The starting design is a 65-residue minibinder modelled against a bacterial type 12 methyltransferase. Every structure and binding effect here is a computational prediction, with no experimental measurement behind it.

Target: MPCDDDCPLCGGSSEAFFREGAREYLRCGTCALTFVPARGHSDPARERERYAKHRNEPEDAGYRAFLDRLLVPLCAKLTAGAAGLDYGCGPGPTASRMLAQRGFPTRDYDPYFAPDADALRRTYGFIVCTEVLEHLRRPAEDLACLDALLAPGGWLGAMTGVLEDDAAFPGWWYRNDFTHIAFYRPETLDWVARRFGWSLERPSRDAALFLKPLSRIMS

Starting design: SEEQFKALQRLIDSVQEFMDRIGLEEEDREELERIIKLLRENPNDPEIWQELNKVFEEVQKKYLE

Folding the sequences together gives this model.
């Protein structure tokens, strides 16, 4: 069993980074992930109730503009008609609707709101993972799953808050959401890319595009 | 005061990120935007700083709890 203080992404050793009241945050010395150790995690049922209250309507122009910080540059990478997955889509299908309207058929998956196991038995030309990474208790497992679902030459588009400056963390609203337990730095995203052999582009502060390379053809 | 300026910018950035990611009711968004504008016009006014912090904490409680 991993120790509570072991990094949930890379397994490396971690040290105390910040504390407010009973809520602890550790920093991994290897991949720079900042995380809440398991002893500080909320009950999963409470988390699900909180997620069920989150409703970003597909017609909400502000939320659509926010998603487009990822989706516009992602779509620019895709071949016409590429099929994809919205991993961790939540209660509303906003991202997949936006992608479908732009000619990119997109399947929805979420363990609570769209638990379609068949979606996890296919490969995709692209995957979007918006507002998911910060909630993952075992991000190493989820990222390995995403790698397996991604076709060679496929793109993974991820959106999560990124901690650029450690001095910002004490006042950062992002840590005040009790469901946020993993906080990524630019170095952490670089580590993820290296771990899976992906290349990384960052079109905006909180959007990352990972490219899974084509298989080598040798003889 | 250099540290104060950096802290001010971090606060404004945090509020703007919050408004981008959370679907705020119009009234809440307009109130935060008004205070940010006042603060940019009066960056050394501690009362406007305090108002932004207070209102942002209240809005965070409304949407994050």
């Amino acid at each position: 069993m991993p120790c509570d203080d072991d990094c949930p992404l890379c397994g490396g050793s971690s040290e105390a980074f910040f504390r407010e009241g009973a809520r602890e945050y550790l920093r991994c010395g290897t991949c720079a992930l900042t995380f809440v150790p398991a002893r500080g995690h909320s009950d999963p049922a409470r988390e699900r109730e909180r997620y069920a209250k989150h409703r970003n309507e597909p017609e909400d122009a502000g939320y659509r503009a926010f998603l487009d910080r990822l989706l516009v540059p992602l779509c620019a990478k895709l071949t016409a008609g590429a099929a994809g997955l919205d991993y961790g889509c939540g209660p509303g299908p906003t991202a997949s609707r936006m992608l479908a309207q732009r000619g990119f058929p997109t399947r929805d998956y979420d363990p609570y709101f769209a638990p379609d196991a068949d979606a996890l038995r296919r490969t995709y030309g692209f995957i979007v993972c918006t507002e998911v990474l910060e909630h993952l208790r075992r991000p190493a497992e989820d990222l390995a799953c995403l790698d397996a679902l991604l076709a060679p030459g496929g793109w993974l588009g991820a959106m999560t808050g990124v901690l650029e400056d450690d001095a910002a963390f004490p006042g950062w609203w992002y840590r005040n959401d009790f469901t946020h337990i993993a906080f990524y730095r630019p170095e952490t995203l670089d580590w993820v890319a290296r771990r899976f052999g992906w290349s990384l582009e960052r079109p905006s502060r909180d959007a990352a595009l990972f490219l899974k390379p084509l298989s080598r053809i040798m003889s | 005061s250099e540290e104060q300026f950096k802290a001010l910018q971090r606060l404004i950035d945090s509020v703007q990120e919050f408004m981008d990611r959370i679907g705020l009711e119009e009234e809440d968004r307009e109130e935060l935007e008004r205070i940010i504008k006042l603060l940019r016009e009066n960056p050394n006014d501690p009362e406007i700083w305090q108002e932004l912090n207070k209102v942002f904490e209240e809005v965070q409680k409304k949407y994050l709890e």

The binder meets the target with helix 1, the following loop and helix 3. Its E17, F18, R21, I22, F56, Q60 and L64 gather around target W173. Binder R10, D20 and R21 form salt bridges with target D165, R69 and the E131/D206 pair, respectively. All substitutions are in the binder, and the starting design is the first lead.

## Mutant 1

Q: Only predicted gains in binding earn a place. Do D to W at position 20 and L to N at position 64 qualify?

A: They don't; predicted binding falls sharply. Binder D20 pairs with target R69, and L64 in helix 3 lies against target W173, N176 and D177. The mutant cannot be placed reliably, but losing the charge or the nonpolar surface could explain the fall.

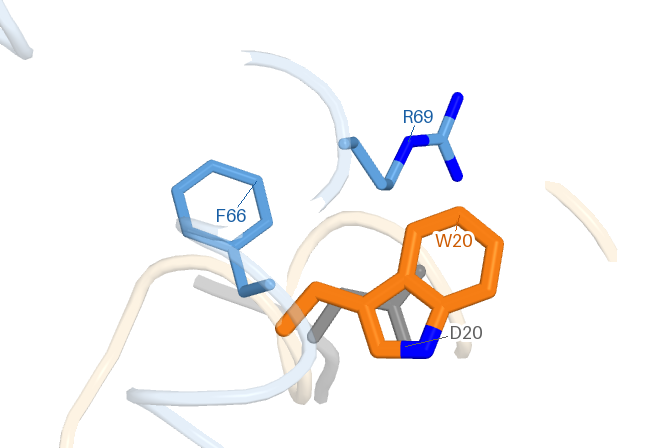
D to W at position 20 near target F66 and R69, with the old side chain gray, the new one orange and target residues blue. These views use one predicted model apiece and draw its polar contacts as dashes; some don't hold up in repeat predictions, and the text doesn't count them.

## Mutant 2

Q: Do E to S at position 17 and F to Y at position 18 enhance predicted binding?

A: No, they greatly reduce it. Binder E17 hydrogen-bonds to target W172 and W173, and F18 rests against W173. No dependable pose emerges. Serine may be too short for those bonds, and tyrosine's hydroxyl may fit poorly.

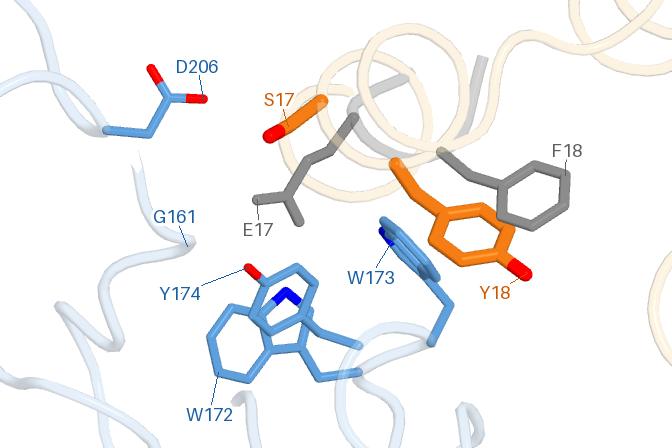
E to S at position 17 and F to Y at position 18, laid onto the earlier pose near target W172 and W173.

## Mutant 3

Q: With E to W at position 17 and Q to F at position 60, is the binder expected to bind more or less avidly than the current lead?

A: Far less avidly, in the model. Binder Q60 touches target W173 and hydrogen-bonds to N176. Its replacement cannot make that bond, and position 17 loses its carboxylate. Either might matter, though the new arrangement is uncertain.

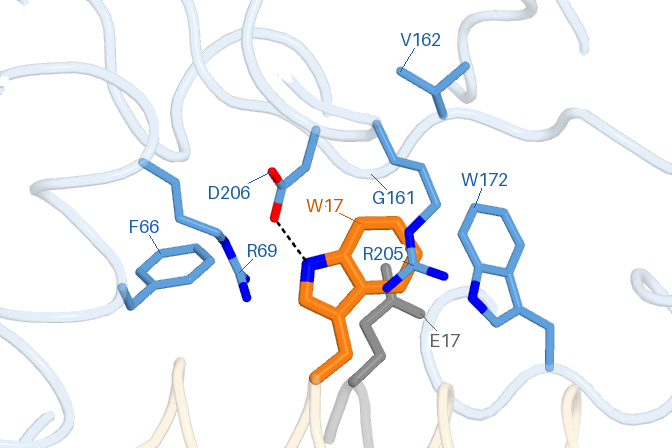
E to W at position 17, with target W172, R205 and D206.

## Mutant 4

Q: Do E to Q at position 17, R to L at position 21 and Y to R at position 63 weaken or strengthen predicted binding?

A: They weaken it greatly, leaving no trustworthy pose. Leucine cannot reproduce binder R21's salt bridges to target E131 and D206, a plausible cost. Binder Y63 only grazes target R50, but neither its replacement nor the conservative Q17 can be judged separately.

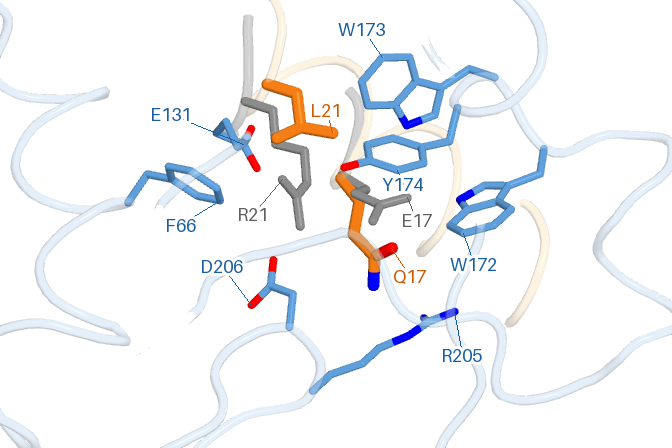
R to L at position 21 and E to Q at position 17, laid onto the earlier pose near target E131, W173 and D206.

## Mutant 5

Q: Will the target be bound less tightly in the model after R to Y at position 21 and G to H at position 23?

A: No, more tightly by prediction, and this becomes the current lead. Binder Y21 gives up arginine's salt bridges and its bond to the target T160 backbone. It keeps contact with target F66, W173 and Y174 and hydrogen-bonds to D206 and the G161 backbone, suggesting that a ring with a polar tip suits this aromatic pocket.

In the binder's loop, where glycine only brushes the target, H23 touches target R55 and hydrogen-bonds to D60. Binder S14 loses one bond to target W173, while E17 no longer sits near the like charge of target D206. Either substitution could drive the gain.

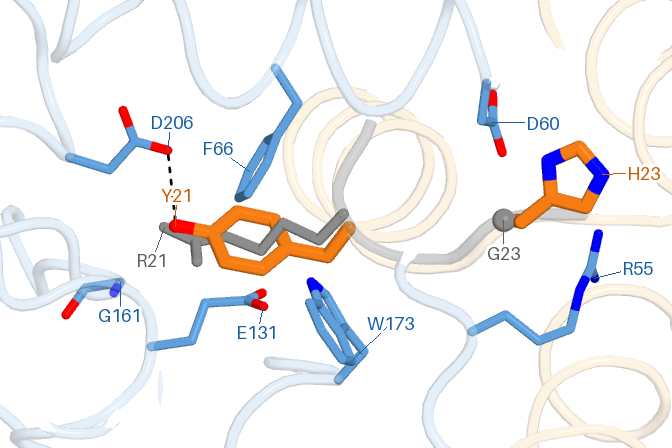
R to Y at position 21 and G to H at position 23, with target R55, D60, F66, G161, W173 and D206.

## Mutant 6

Q: Do E to R at position 17 and F to Y at position 56 qualify as a predicted improvement?

A: They don't; modelled binding drops steeply, and the placement is unreliable. Charge reversal may disrupt binder E17's bonds to target W172 and W173. Binder F56, another neighbour of W173, also gains a hydroxyl, so the cause is unresolved.

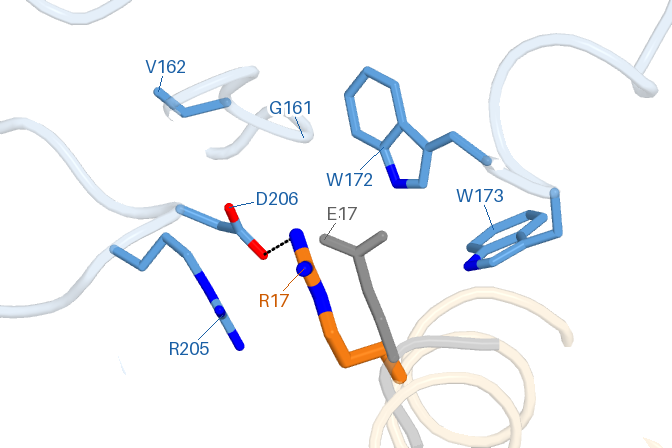
E to R at position 17, with target W172, W173, R205 and D206.

## Mutant 7

Q: Is binding expected to improve with S to I at position 14 and D to G at position 20?

A: No, predicted binding is much reduced. Binder I14 contacts target W173 and bonds to it through its own backbone, but lacks serine's hydroxyl. G20 loses the salt bridge to target R69 and may loosen helix 1, while binder R10 slips off target A167. New contacts from binder M19 to target R55 and binder Y21 to target E131 apparently do not compensate.

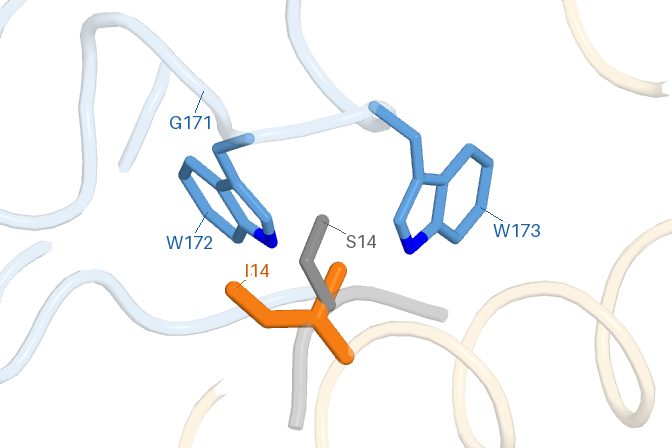
S to I at position 14, with target G171, W172 and W173.

## Mutant 8

Q: Is predicted binding more or less avid after I to W at position 22, H to R at position 23 and L to N at position 64?

A: Much less avid, with no credible predicted pose. Binder I22 and L64 both flank target W173, where tryptophan may crowd and asparagine offers less nonpolar surface. Binder H23's bond to target D60 may also be lost.

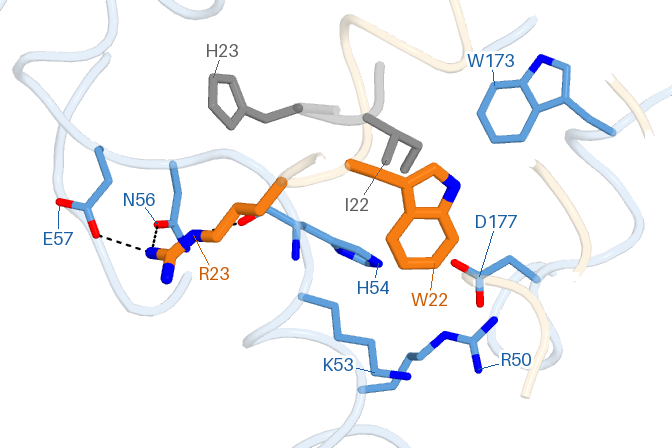
H to R at position 23 and I to W at position 22, with target N56, E57, W173 and D177.

## Mutant 9

Q: Do R to V at position 10 and Y to A at position 21 weaken or strengthen modelled binding?

A: They weaken it substantially. Binder V10 touches target A168 but no longer A167. A21 still meets target F66 and W173, but loses Y174 and the hydrogen bonds to G161 and D206. Shortening these side chains probably costs more than a new salt bridge from binder D13 to target R205 returns.

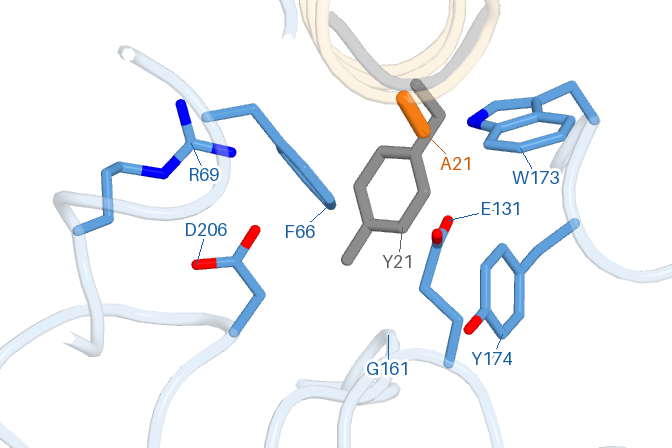
Y to A at position 21, with target F66, G161, W173, Y174 and D206.

## Mutant 10

Q: Is the target expected to be held less tightly after R to K at position 10 and F to L at position 18?

A: Yes, less tightly in the prediction. Binder K10 keeps the charge but has no lasting contact, whereas arginine lies against target A167 and A168. L18 still touches target W173, though binder S14 loses its bond to that residue's backbone. Charge and nonpolar character alone seem insufficient.

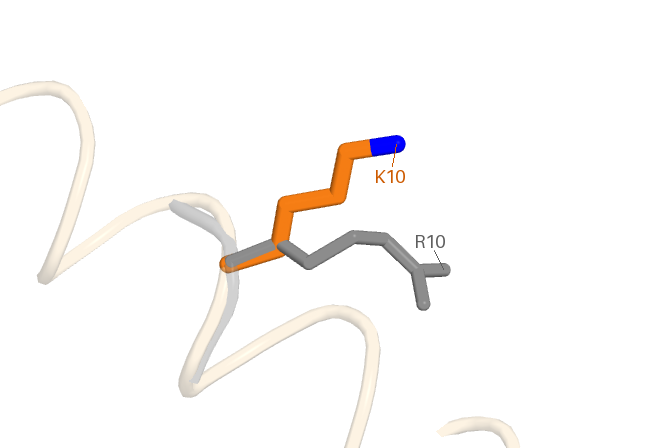
R to K at position 10, with the old binder laid onto the new pose and no target residue near enough to draw.

## Mutant 11

Q: Do R to M at position 10, F to W at position 18 and Y to W at position 21 make the cut for better predicted binding?

A: They don't; it falls heavily, and the model cannot settle the complex. Larger rings may crowd target W173, and W21 lacks the hydroxyl that bonds to target G161 and D206. Replacing binder R10 may also contribute.

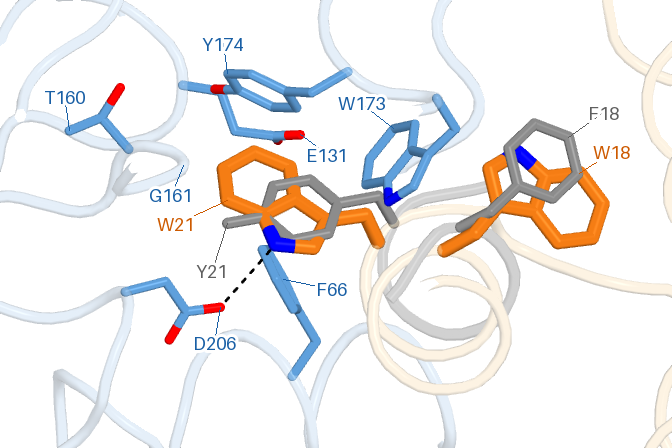
Y to W at position 21 and F to W at position 18, with target F66, G161, W173, Y174 and D206.

## Mutant 12

Q: Do E to M at position 17 and F to V at position 18 enhance computed binding?

A: No, they reduce it severely. The pose is uncertain, but methionine is a poor substitute for binder E17's hydrogen bonding, and valine probably covers less of target W173 than phenylalanine does.

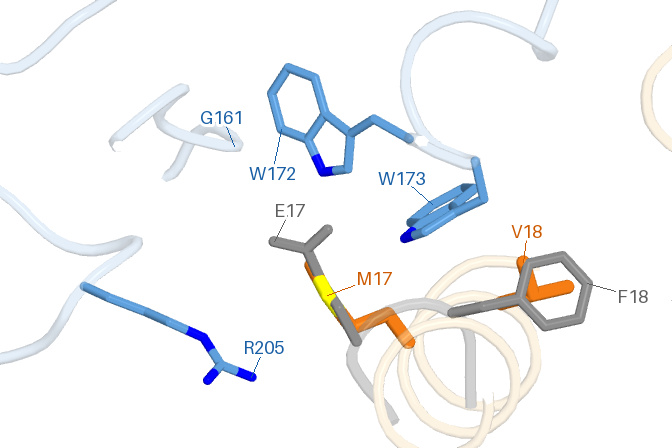
E to M at position 17 and F to V at position 18, with target W172 and W173.

## Mutant 13

Q: Is modelled binding more or less avid with S to G at position 14, F to L at position 18 and L to A at position 64?

A: Far less avid, without a reliable predicted placement. All three side chains contact target W173 in the current lead, and all shrink. Lost surface and the missing serine hydroxyl are plausible causes.

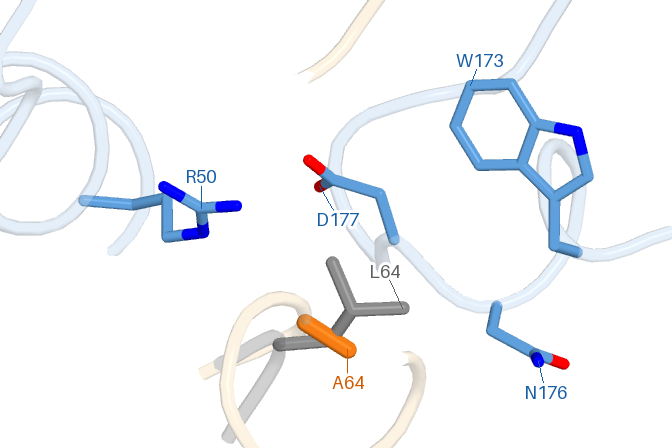
L to A at position 64, with target R50, W173, N176 and D177.

## Mutant 14

Q: Do S to N at position 14, I to M at position 22 and V to I at position 55 weaken or strengthen predicted binding?

A: They strengthen it, and the mutant becomes the current lead. Binder S14 bonds to the target W173 backbone; N14 also reaches the G171 backbone and nestles against W172 and W173. Binder M22 preserves contact with W173, and position 55 stays off the interface. The longer polar side chain at 14 is the likeliest explanation, though it is not tested alone.

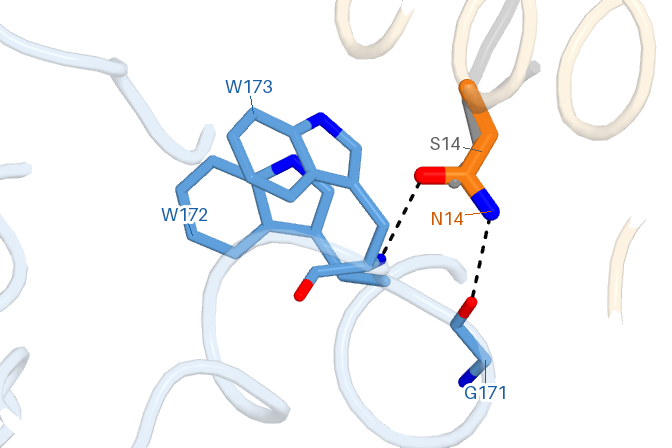
S to N at position 14, with target G171, W172 and W173.

## Mutant 15

Q: Will the modelled grip be looser after H to S at position 23 and I to K at position 36?

A: No, it is predicted to be tighter, and both substitutions enter the current lead. Binder S23 trades histidine's bond to target D60 for one to the R55 backbone, which may suit the loop better. Position 36, in helix 2, has no persistent target contact before or after, so the contacts cannot explain any part it plays.

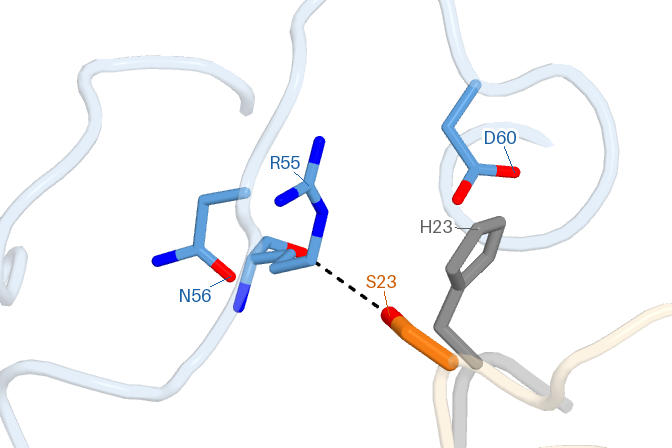
H to S at position 23, with target R55, N56 and D60.

## Mutant 16

Q: Do F to V at position 56 and Q to H at position 60 qualify as a predicted gain?

A: They don't; computed binding drops sharply. Binder V56 loses a marginal contact with target W173, while H60 keeps glutamine's contacts with W173 and N176. The visible damage is at binder Y21, which loses target F66, Y174 and D206. Changes in helix 3 may therefore shift how helix 1 sits.

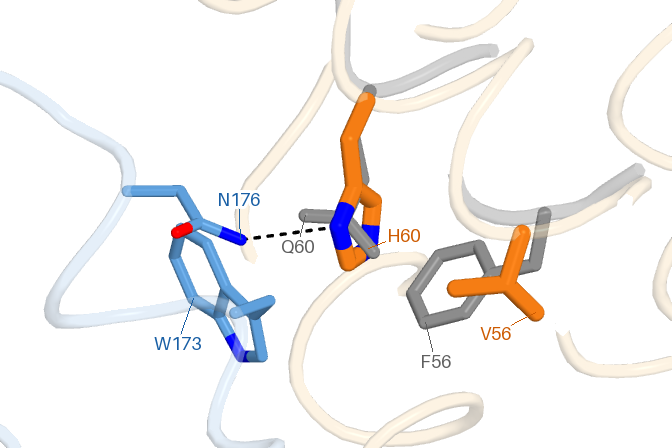
Q to H at position 60 and F to V at position 56, with target W173 and N176.

## What the target wants

The best design is mutant 15, predicted to bind far better than the start, with a confidently modelled interface. It carries N14, Y21, M22, S23, K36 and I55.

Final design: SEEQFKALQRLIDNVQEFMDYMSLEEEDREELERIKKLLRENPNDPEIWQELNKIFEEVQKKYLE

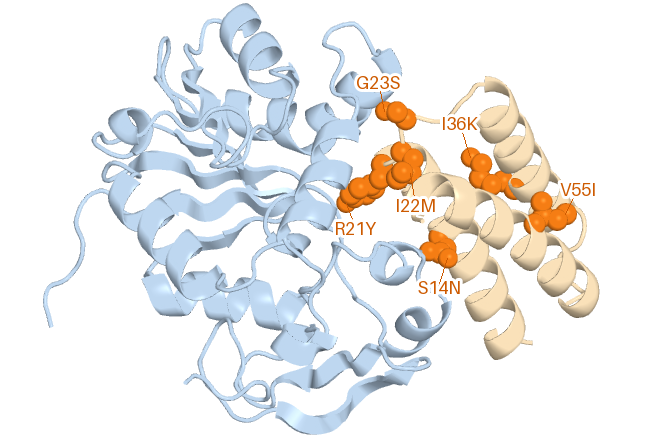
The final complex, with the target pale blue, the binder pale orange and side chains that differ from the start as orange spheres.

The predictions favor enclosing target W173 with binder F18, M22, Q60 and L64, backed by F56. Around that core, they favor hydrogen bonds of the right reach: binder N14 to the target G171 and W173 backbones, E17 to W172 and W173, S23 to the R55 backbone, and Q60 to N176. Position 21 does best with tyrosine, which meets target F66 and Y174 while bonding to G161 and D206. At the edges, binder R10 and D20 complement target D165 and R69.

The predictions argue against replacing binder R10, E17, D20 or Q60, shrinking L64, altering F18 or F56, or putting tryptophan at 21 or 22. Every mutant combines substitutions, so these preferences are inferences about individual positions.